Side-chain swaps in a minibinder against MraZ

The target is the transcriptional regulator MraZ.

Target sequence: MVNKGRKRNSRLHRMDQKGRVAIPFSIRRDLRYGELLYLTKGLDPCIYVYTEEEWKKLIARFEEASLGKTSVRKKIRKIMGEVEEVEIDPQGRIRIPSHLAQYAGLEDQCFFARMPRWFEIWNPEKYREYMEESEDEEEIEEFPL

Starting binder: MSKEEEWFKARANAIIVLIILRLVDSMKEKSPEELKKLLEEILEEAKKRLSPEMFKRVEEQAAPLANEIIEGLEELEEKRKSS

Structure prediction before any mutation:
């Protein structure tokens, strides 16, 4: 039986009608007002969020792979899709672009999950279903990060 | 485009990115020949784990891109040998 104390809801925040949501302190502690975050579609039905530092590292790895070939660079950018830059406002909130919210199926609440090099924004019900279904399905492990 | 199609395409693209990153992370340690073998191993693993439809989409984009990257490395190595 899981403890239902105050901290259970610390990663569950409401998104307003303009798509703004506060980043939980447990995730935001190393982030600052005005800092840029980079939002992409996740492997699962969620949004991946990279800090500017982590995003620059990812881009550098892709630039290394291109070896000066424009064709490779273009293919990588096309596959990475629509990366959205968002700024953290003075209240510690970000505005989630509507197409990403639609992709992740976000409604009025967002669940924030921490990963080693990014964090994720989920519809809470989809996250719960995802965690429950992993026990009964063919396991699909993520490739190396 | 339906929500399911959009999700399928986005997931395929994420998998392709992961495959390419795995090759990139190995480029400092592996020769072009070893990278080709690694790519074969990655794609075989993906074939076992992904649905046939997802694997087909992933392979169609990941394999040509990975081979272009490896060819670029081969070209650099040939320049070093000829100098």
């Amino acid at each position: 039986m899981v403890n239902k104390g105050r901290k259970r809801n610390s990663r569950l925040h409401r998104m307003d009608q303009k798509g703004r949501v506060a980043i939980p302190f447990s995730i935001r502690r190393d982030l600052r007002y005005g800092e840029l975050l980079y939002l992409t579609k996740g492997l699962d039905p969620c949004i991946y969020v990279y800090t500017e530092e982590e995003w620059k590292k990812l881009i550098a790895r892709f630039e290394e792979a291109s070896l000066g070939k424009t064709s490779v660079r273009k293919k990588i950018r096309k596959i990475m899709g629509e990366v959205e830059e968002v700024e953290i406002d003075p209240q510690g909130r970000i505005r989630i672009p509507s197409h990403l919210a639609q992709y992740a199926g976000l409604e009025d609440q967002c669940f924030f999950a921490r990963m080693p090099r990014w964090f994720e924004i989920w519809n809470p019900e989809k996250y719960r279903e995802y965690m429950e279904e992993s026990e009964d399905e063919e396991e699909i492990e993520e490739f190396p990060l | 485009m339906s929500k399911e199609e959009e999700w399928f395409k986005a997931r395929a693209n994420a998998i392709i990115v992961l495959i390419i990153l795995r090759l990139v992370d190995s480029m400092k340690e592996k020769s072009p020949e070893e990278l080709k073998k690694l790519l074969e191993e990655i794609l075989e693993e993906a074939k076992k784990r992904l649905s046939p439809e997802m694997f087909k989409r992933v392979e169609e984009q990941a394999a040509p891109l990975a081979n272009e990257i490896i060819e670029g490395l081969e070209e650099l190595e040939e320049k070093r040998k000829s100098s």

All structures and effects on binding here come from computer modelling, not from measurement.

The first candidate, Lys48Arg + Glu68Ile, is a poorer predicted binder than the starting design, and the model cannot place it reliably. The binder's Lys48 has no steady target contact, but Glu68 hydrogen-bonds to the target's Ser71, rests on Val72 and forms a salt bridge with Lys75. Isoleucine can make neither polar interaction, which is the likelier problem, though the swaps are not tested separately.

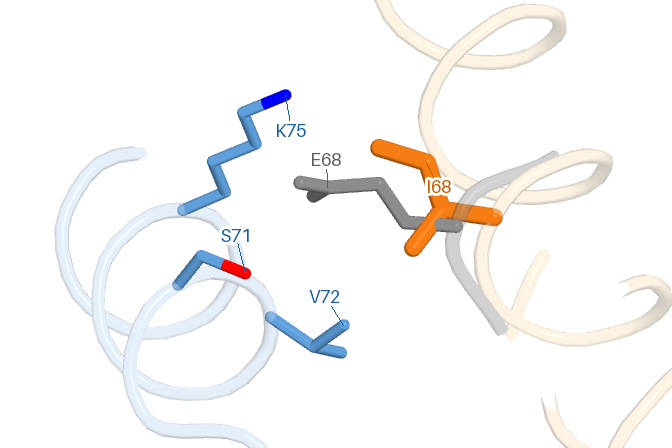
Glu68Ile beside the target's Ser71, Val72 and Lys75, with the old side chain gray, the new one orange and target residues blue. In every panel, a dashed line is a polar contact in that particular model; the description keeps to bonds found in a majority of the models.

Leu21Val also gives a poorer predicted binder, with an uncertain pose. On the binder's first helix, Leu21 lies against the target's Leu58, Arg61 and Phe62. Valine is shorter and less comfortable in a helix, so it may fail to reach that surface.

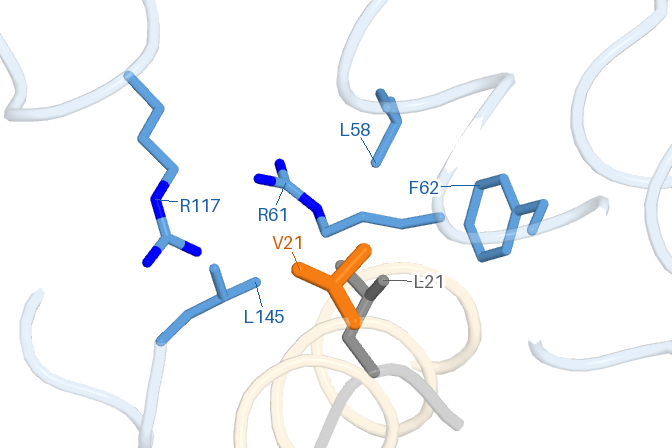
Leu21Val with the target's Leu58, Arg61 and Phe62.

Ala14Trp makes a far better predicted binder and becomes the current lead. Alanine at this first-helix position touches only the target's Leu43. Tryptophan spreads across Gly42, Leu43, Tyr48 and Leu145 and hydrogen-bonds to the backbone of Lys41. There appears to be unused room here, suited to a broad ring with a hydrogen-bond donor. The binder's Glu6 also picks up the target's Tyr103, and its Arg11 picks up Ile140.

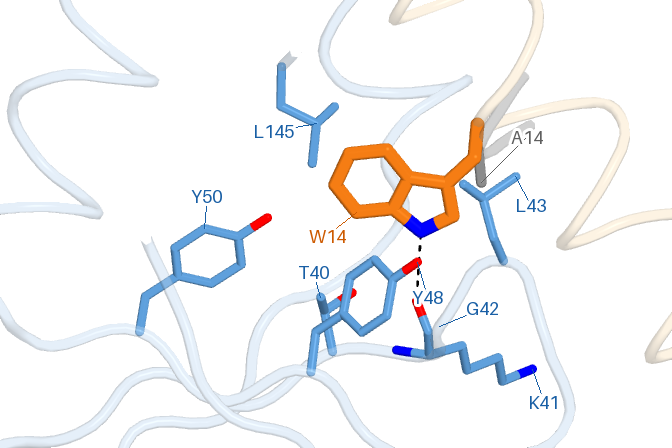
Ala14Trp among the target's Lys41, Gly42, Leu43, Tyr48 and Leu145.

With Glu6Lys + Met27Gly, the result is a far poorer predicted binder than the current lead, with no dependable pose. In the lead, Glu6 pairs with the target's Lys41 and touches Tyr103, while Met27 covers the target's Leu67. Lysine would turn attraction into repulsion, and glycine removes a hydrophobic side chain while loosening the helix. Either could be responsible.

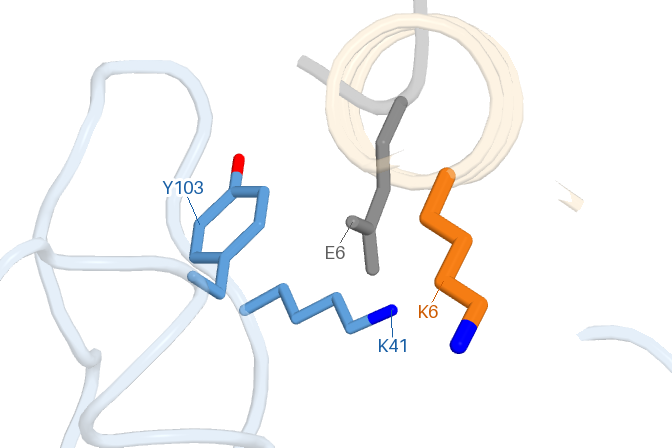
Glu6Lys next to the target's Lys41 and Tyr103.

Next comes Arg11Glu + Leu18Ile, a far poorer predicted binder that the model cannot dock with confidence. Arg11 normally forms a salt bridge with the target's Asp44 and leans on Leu43 and Ile140, so glutamate would bring two negative charges together. Leu18 meets the target's Phe143 and Leu145, where isoleucine's different branching might fit less well.

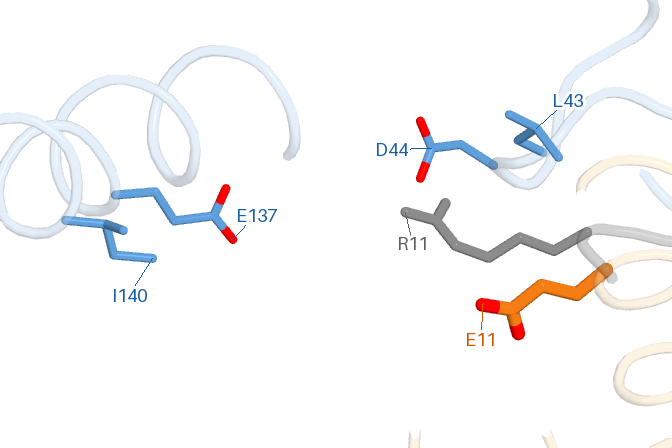
Arg11Glu near the target's Leu43, Asp44 and Ile140.

Leu65His, on the third helix, yields a far poorer predicted binder. Leucine contacts the target's Val72 and Lys75, whereas histidine keeps only Val72. The binder's Asn13 and Ile16 also let go of the target's Ile79. New contacts appear from binder Arg11, Val17 and Glu68, but apparently do not compensate. A polar ring seems a bad substitute for leucine on this largely greasy helix face.

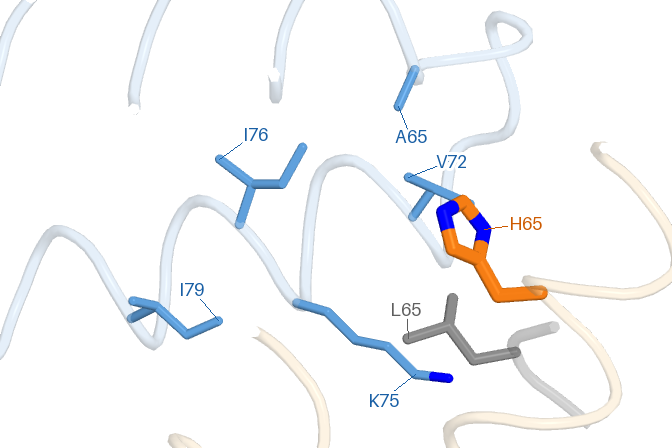
Leu65His facing the target's Val72, Lys75, Ile76 and Ile79.

Ala10Gln + Val17Met is a better predicted binder and takes over as the current lead. Glutamine keeps alanine's contacts with the target's Lys41 and Tyr103 and adds a hydrogen bond to the Lys41 backbone. Methionine extends beyond valine's partner, the target's Phe62, to Ile79 and Met80. Both changes look useful, one polar and one hydrophobic, but their shares cannot be separated here. The gain comes even though binder Arg11 loses Ile140 and Arg49 loses its salt bridge to Glu142.

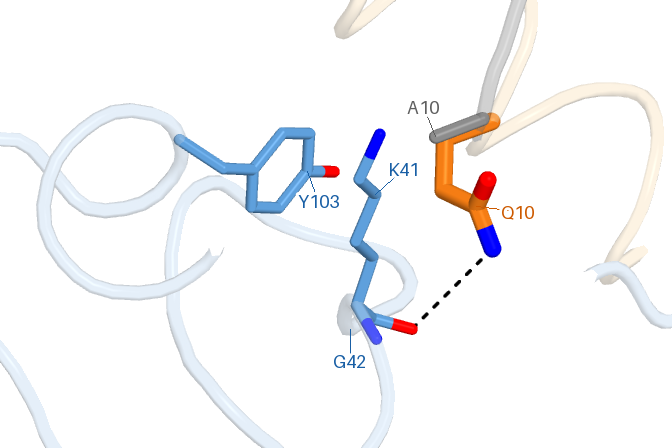
Ala10Gln alongside the target's Lys41, Gly42 and Tyr103.

The candidate Asp25Leu + Leu50Ile comes out as a far poorer predicted binder, its placement unresolved. Leucine cannot reproduce the salt bridge from Asp25 to the target's Arg61. Leu50, in a binder loop, touches the target's Glu141 and shares a backbone hydrogen bond with Ile140. Isoleucine could in principle keep that bond, so the missing charge is the more obvious suspect, though unproven.

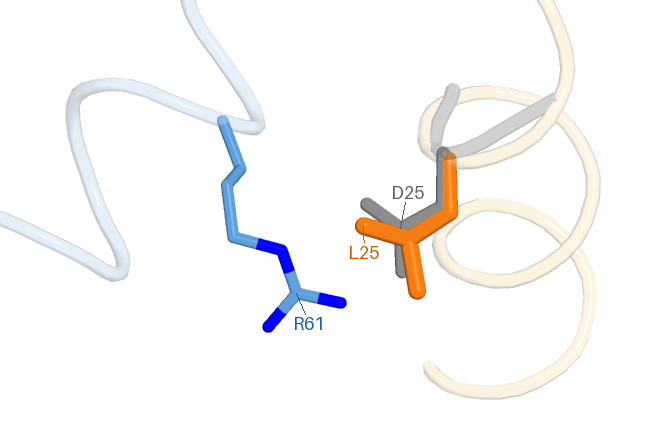
Asp25Leu by the target's Arg61, with the variant overlaid on the earlier design's pose.

Met17Leu produces a better predicted binder and is the new current lead. Leucine touches the same target residues as methionine: Phe62, Ile79 and Met80. Elsewhere, binder Leu76 gains the target's Leu67, while Ile19 and Ile42 lose Phe143. These contacts do not clearly explain the improvement. Perhaps leucine fills the same space with less flexibility to give up.

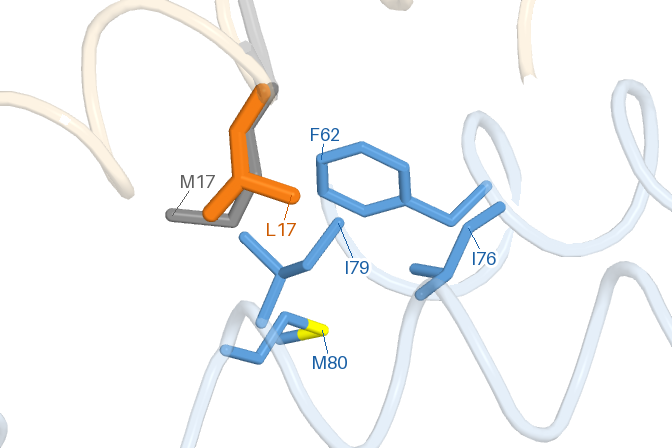
Met17Leu against the target's Phe62, Ile76, Ile79 and Met80.

A poorer predicted binder results from Val24Met. Valine, late in the first helix, nestles against the target's Arg61, Glu64 and Ala65. Methionine retains only Ala65, and the binder's nearby Met27 comes off the target's Leu67. The site probably suits a compact side chain, with extra length disturbing the neighbours.

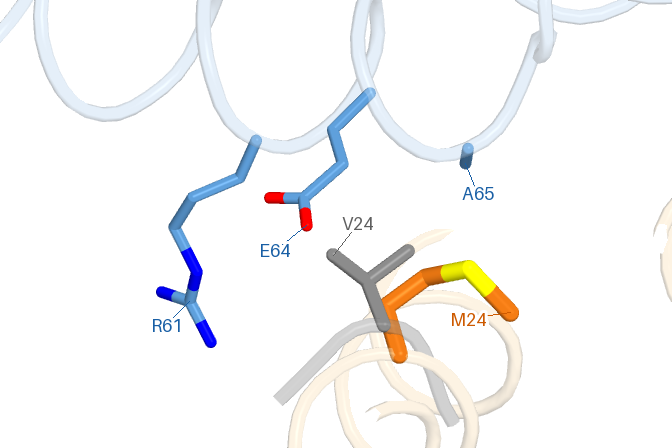
Val24Met with the target's Arg61, Glu64 and Ala65.

Leu76Met is about as good a predicted binder as the current lead, which stays in place. Both side chains reach from the third helix to the target's Leu67, suggesting that this loop contact is not fussy about hydrophobic shape.

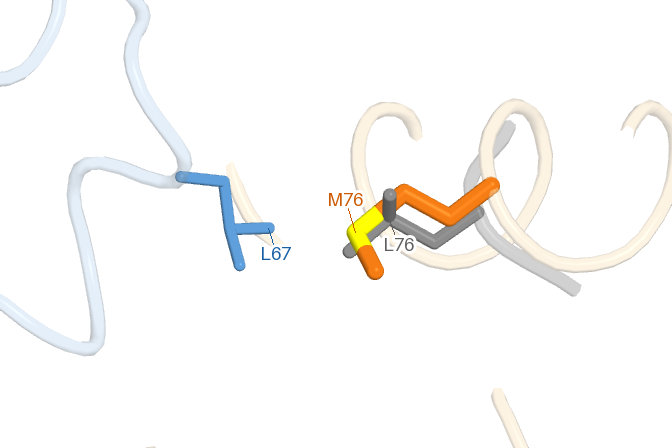
Leu76Met beside the target's Leu67.

Trp7Asp + Arg22Tyr turns the lead into a far poorer predicted binder with no trustworthy pose. Trp7 lies against the target's Pro45, Tyr103 and Lys126 and hydrogen-bonds to the Tyr103 backbone, while Arg22 only grazes the target's Phe143. Small, charged aspartate offers neither the ring surface nor the donor, so it is probably the costlier swap, although tyrosine may contribute.

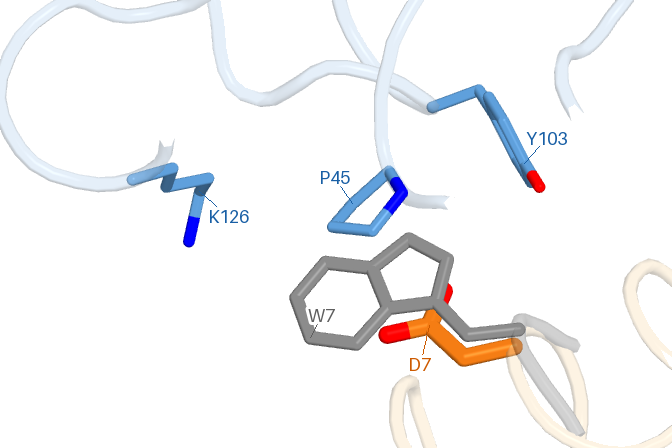
Trp7Asp near the target's Pro45, Tyr103 and Lys126, with the variant superimposed on the earlier design's pose.

Gln10Leu, tried alone, is a far poorer predicted binder. Leucine still touches the target's Tyr103 but loses Lys41, including the backbone hydrogen bond. The binder's Trp7 and Trp14 lose their own hydrogen bonds to the target backbone, and its Lys3 ends up near the like-charged target Lys126. Since the smaller alanine allowed Trp14 to make its bond, leucine may be getting in the way as well as lacking glutamine's amide.

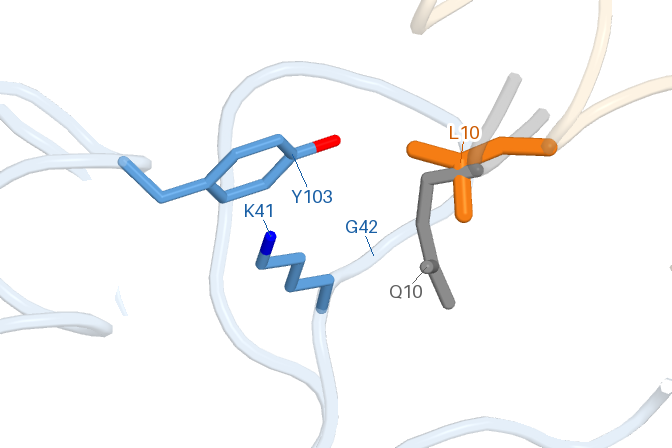
Gln10Leu by the target's Lys41, Gly42 and Tyr103.

Arg11Trp likewise leaves a far poorer predicted binder. Tryptophan keeps contact with the target's Leu43 but cannot form the salt bridge to Asp44, and binder Glu6 and Trp7 both come away from the target's Tyr103. Together with the earlier candidate carrying glutamate here, this suggests that the positive charge matters more than bulk.

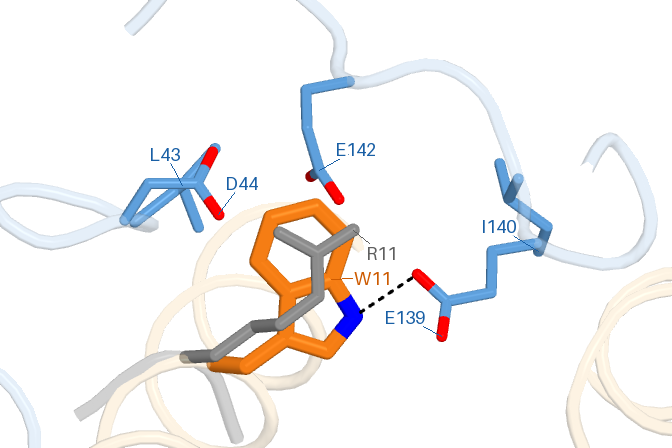
Arg11Trp near the target's Leu43, Asp44 and Ile140.

Swapping Ile15Met gives neither a better nor a poorer predicted binder, so it is not carried forward. Ile15 has no consistent target contact in the current lead, and methionine reaches the target's Ile140. An added touch on this loop seems to be worth little.

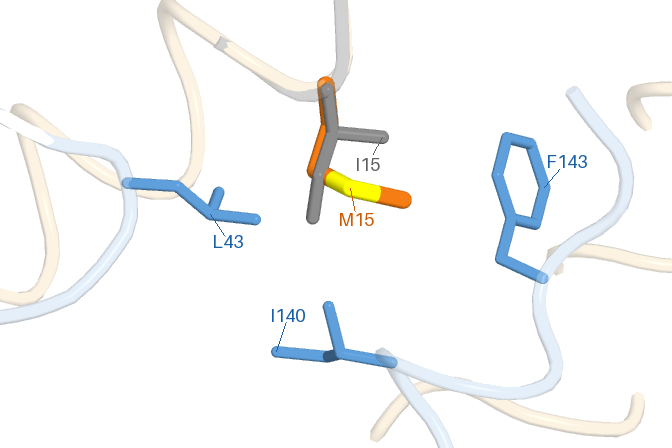
Ile15Met with the target's Leu43, Ile140 and Phe143.

For Asn13Glu + Leu65Met, the outcome is a far poorer predicted binder. Asn13 rests on the target's Ile79 and hydrogen-bonds to its backbone, whereas glutamate, lacking a side-chain donor, merely brushes Lys75. Methionine keeps the target's Lys75 but loses Val72. Binder Ile16, Leu17 and Val24 also shed contacts, and a new hydrogen bond from binder Gln61 to Lys75 does not rescue the design. As with Leu65His, the hold on Ile79 slips, so the blame cannot go to position 13 alone.

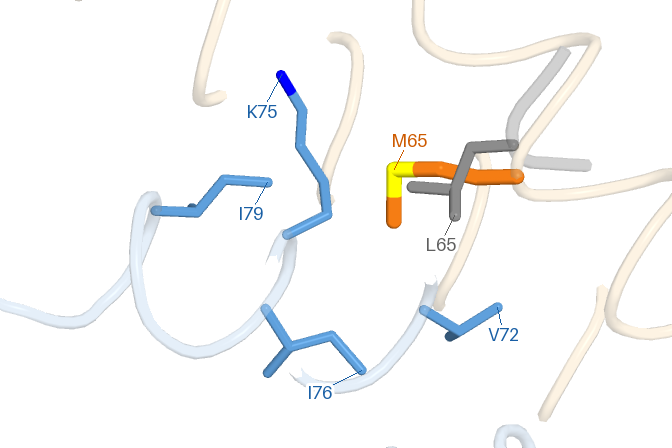
Leu65Met facing the target's Val72, Lys75, Ile76 and Ile79.

Leu21Pro makes a far poorer predicted binder, and the model finds no convincing placement for it. In the current lead, Leu21 sits on the target's Arg61 and Phe62. Proline lacks that reach and would probably kink the first helix. Both it and valine point to a need for leucine's length and helical preference.

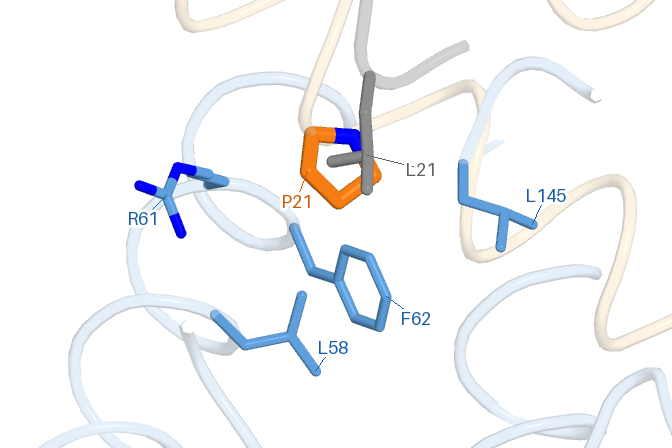
Leu21Pro beside the target's Leu58, Arg61 and Phe62.

The best design overall is the lead established by Met17Leu, which differs from the start by Ala10Gln + Ala14Trp + Val17Leu. It is a far better predicted binder than the starting design, and its interface is modelled with confidence.

Final binder: MSKEEEWFKQRANWIILLIILRLVDSMKEKSPEELKKLLEEILEEAKKRLSPEMFKRVEEQAAPLANEIIEGLEELEEKRKSS

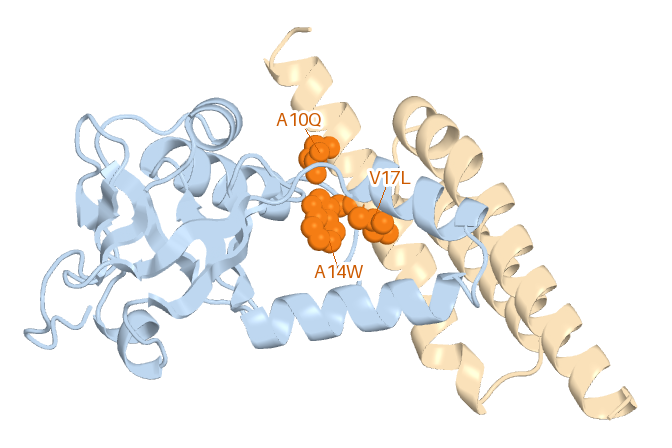
The final complex, with the target pale blue, the binder pale orange and the side chains that differ from the start shown as orange spheres.

The predictions favor a binder whose first helix carries most of the interface, combining hydrophobic packing with hydrogen bonds to the target's backbone. The clearest gain is tryptophan at binder position 14, which covers the target's Leu43, Tyr48 and Leu145 and bonds to Lys41. Glutamine at 10 bonds to that same residue. Trp7 and Asn13 play similar roles at the target's Tyr103 and Ile79, though each is only changed in a pair.

Around the target's Phe62, the models prefer leucine at binder positions 17 and 21, with compact valine at 24. On the third helix they favor leucine at 65, against the target's Val72 and Lys75. They also favor keeping complementary charges: binder Arg11 opposite Asp44 and, on the weaker evidence of paired swaps, Glu6 opposite Lys41, Asp25 opposite Arg61 and Glu68 opposite Lys75.

Positions 15 and 76 accept methionine with no predicted benefit. The changes to avoid, by these predictions, are removing or reversing the paired charges, replacing hydrogen-bonding side chains with ones that cannot make the same bond, lengthening position 24, shortening position 21, and putting proline into the first helix.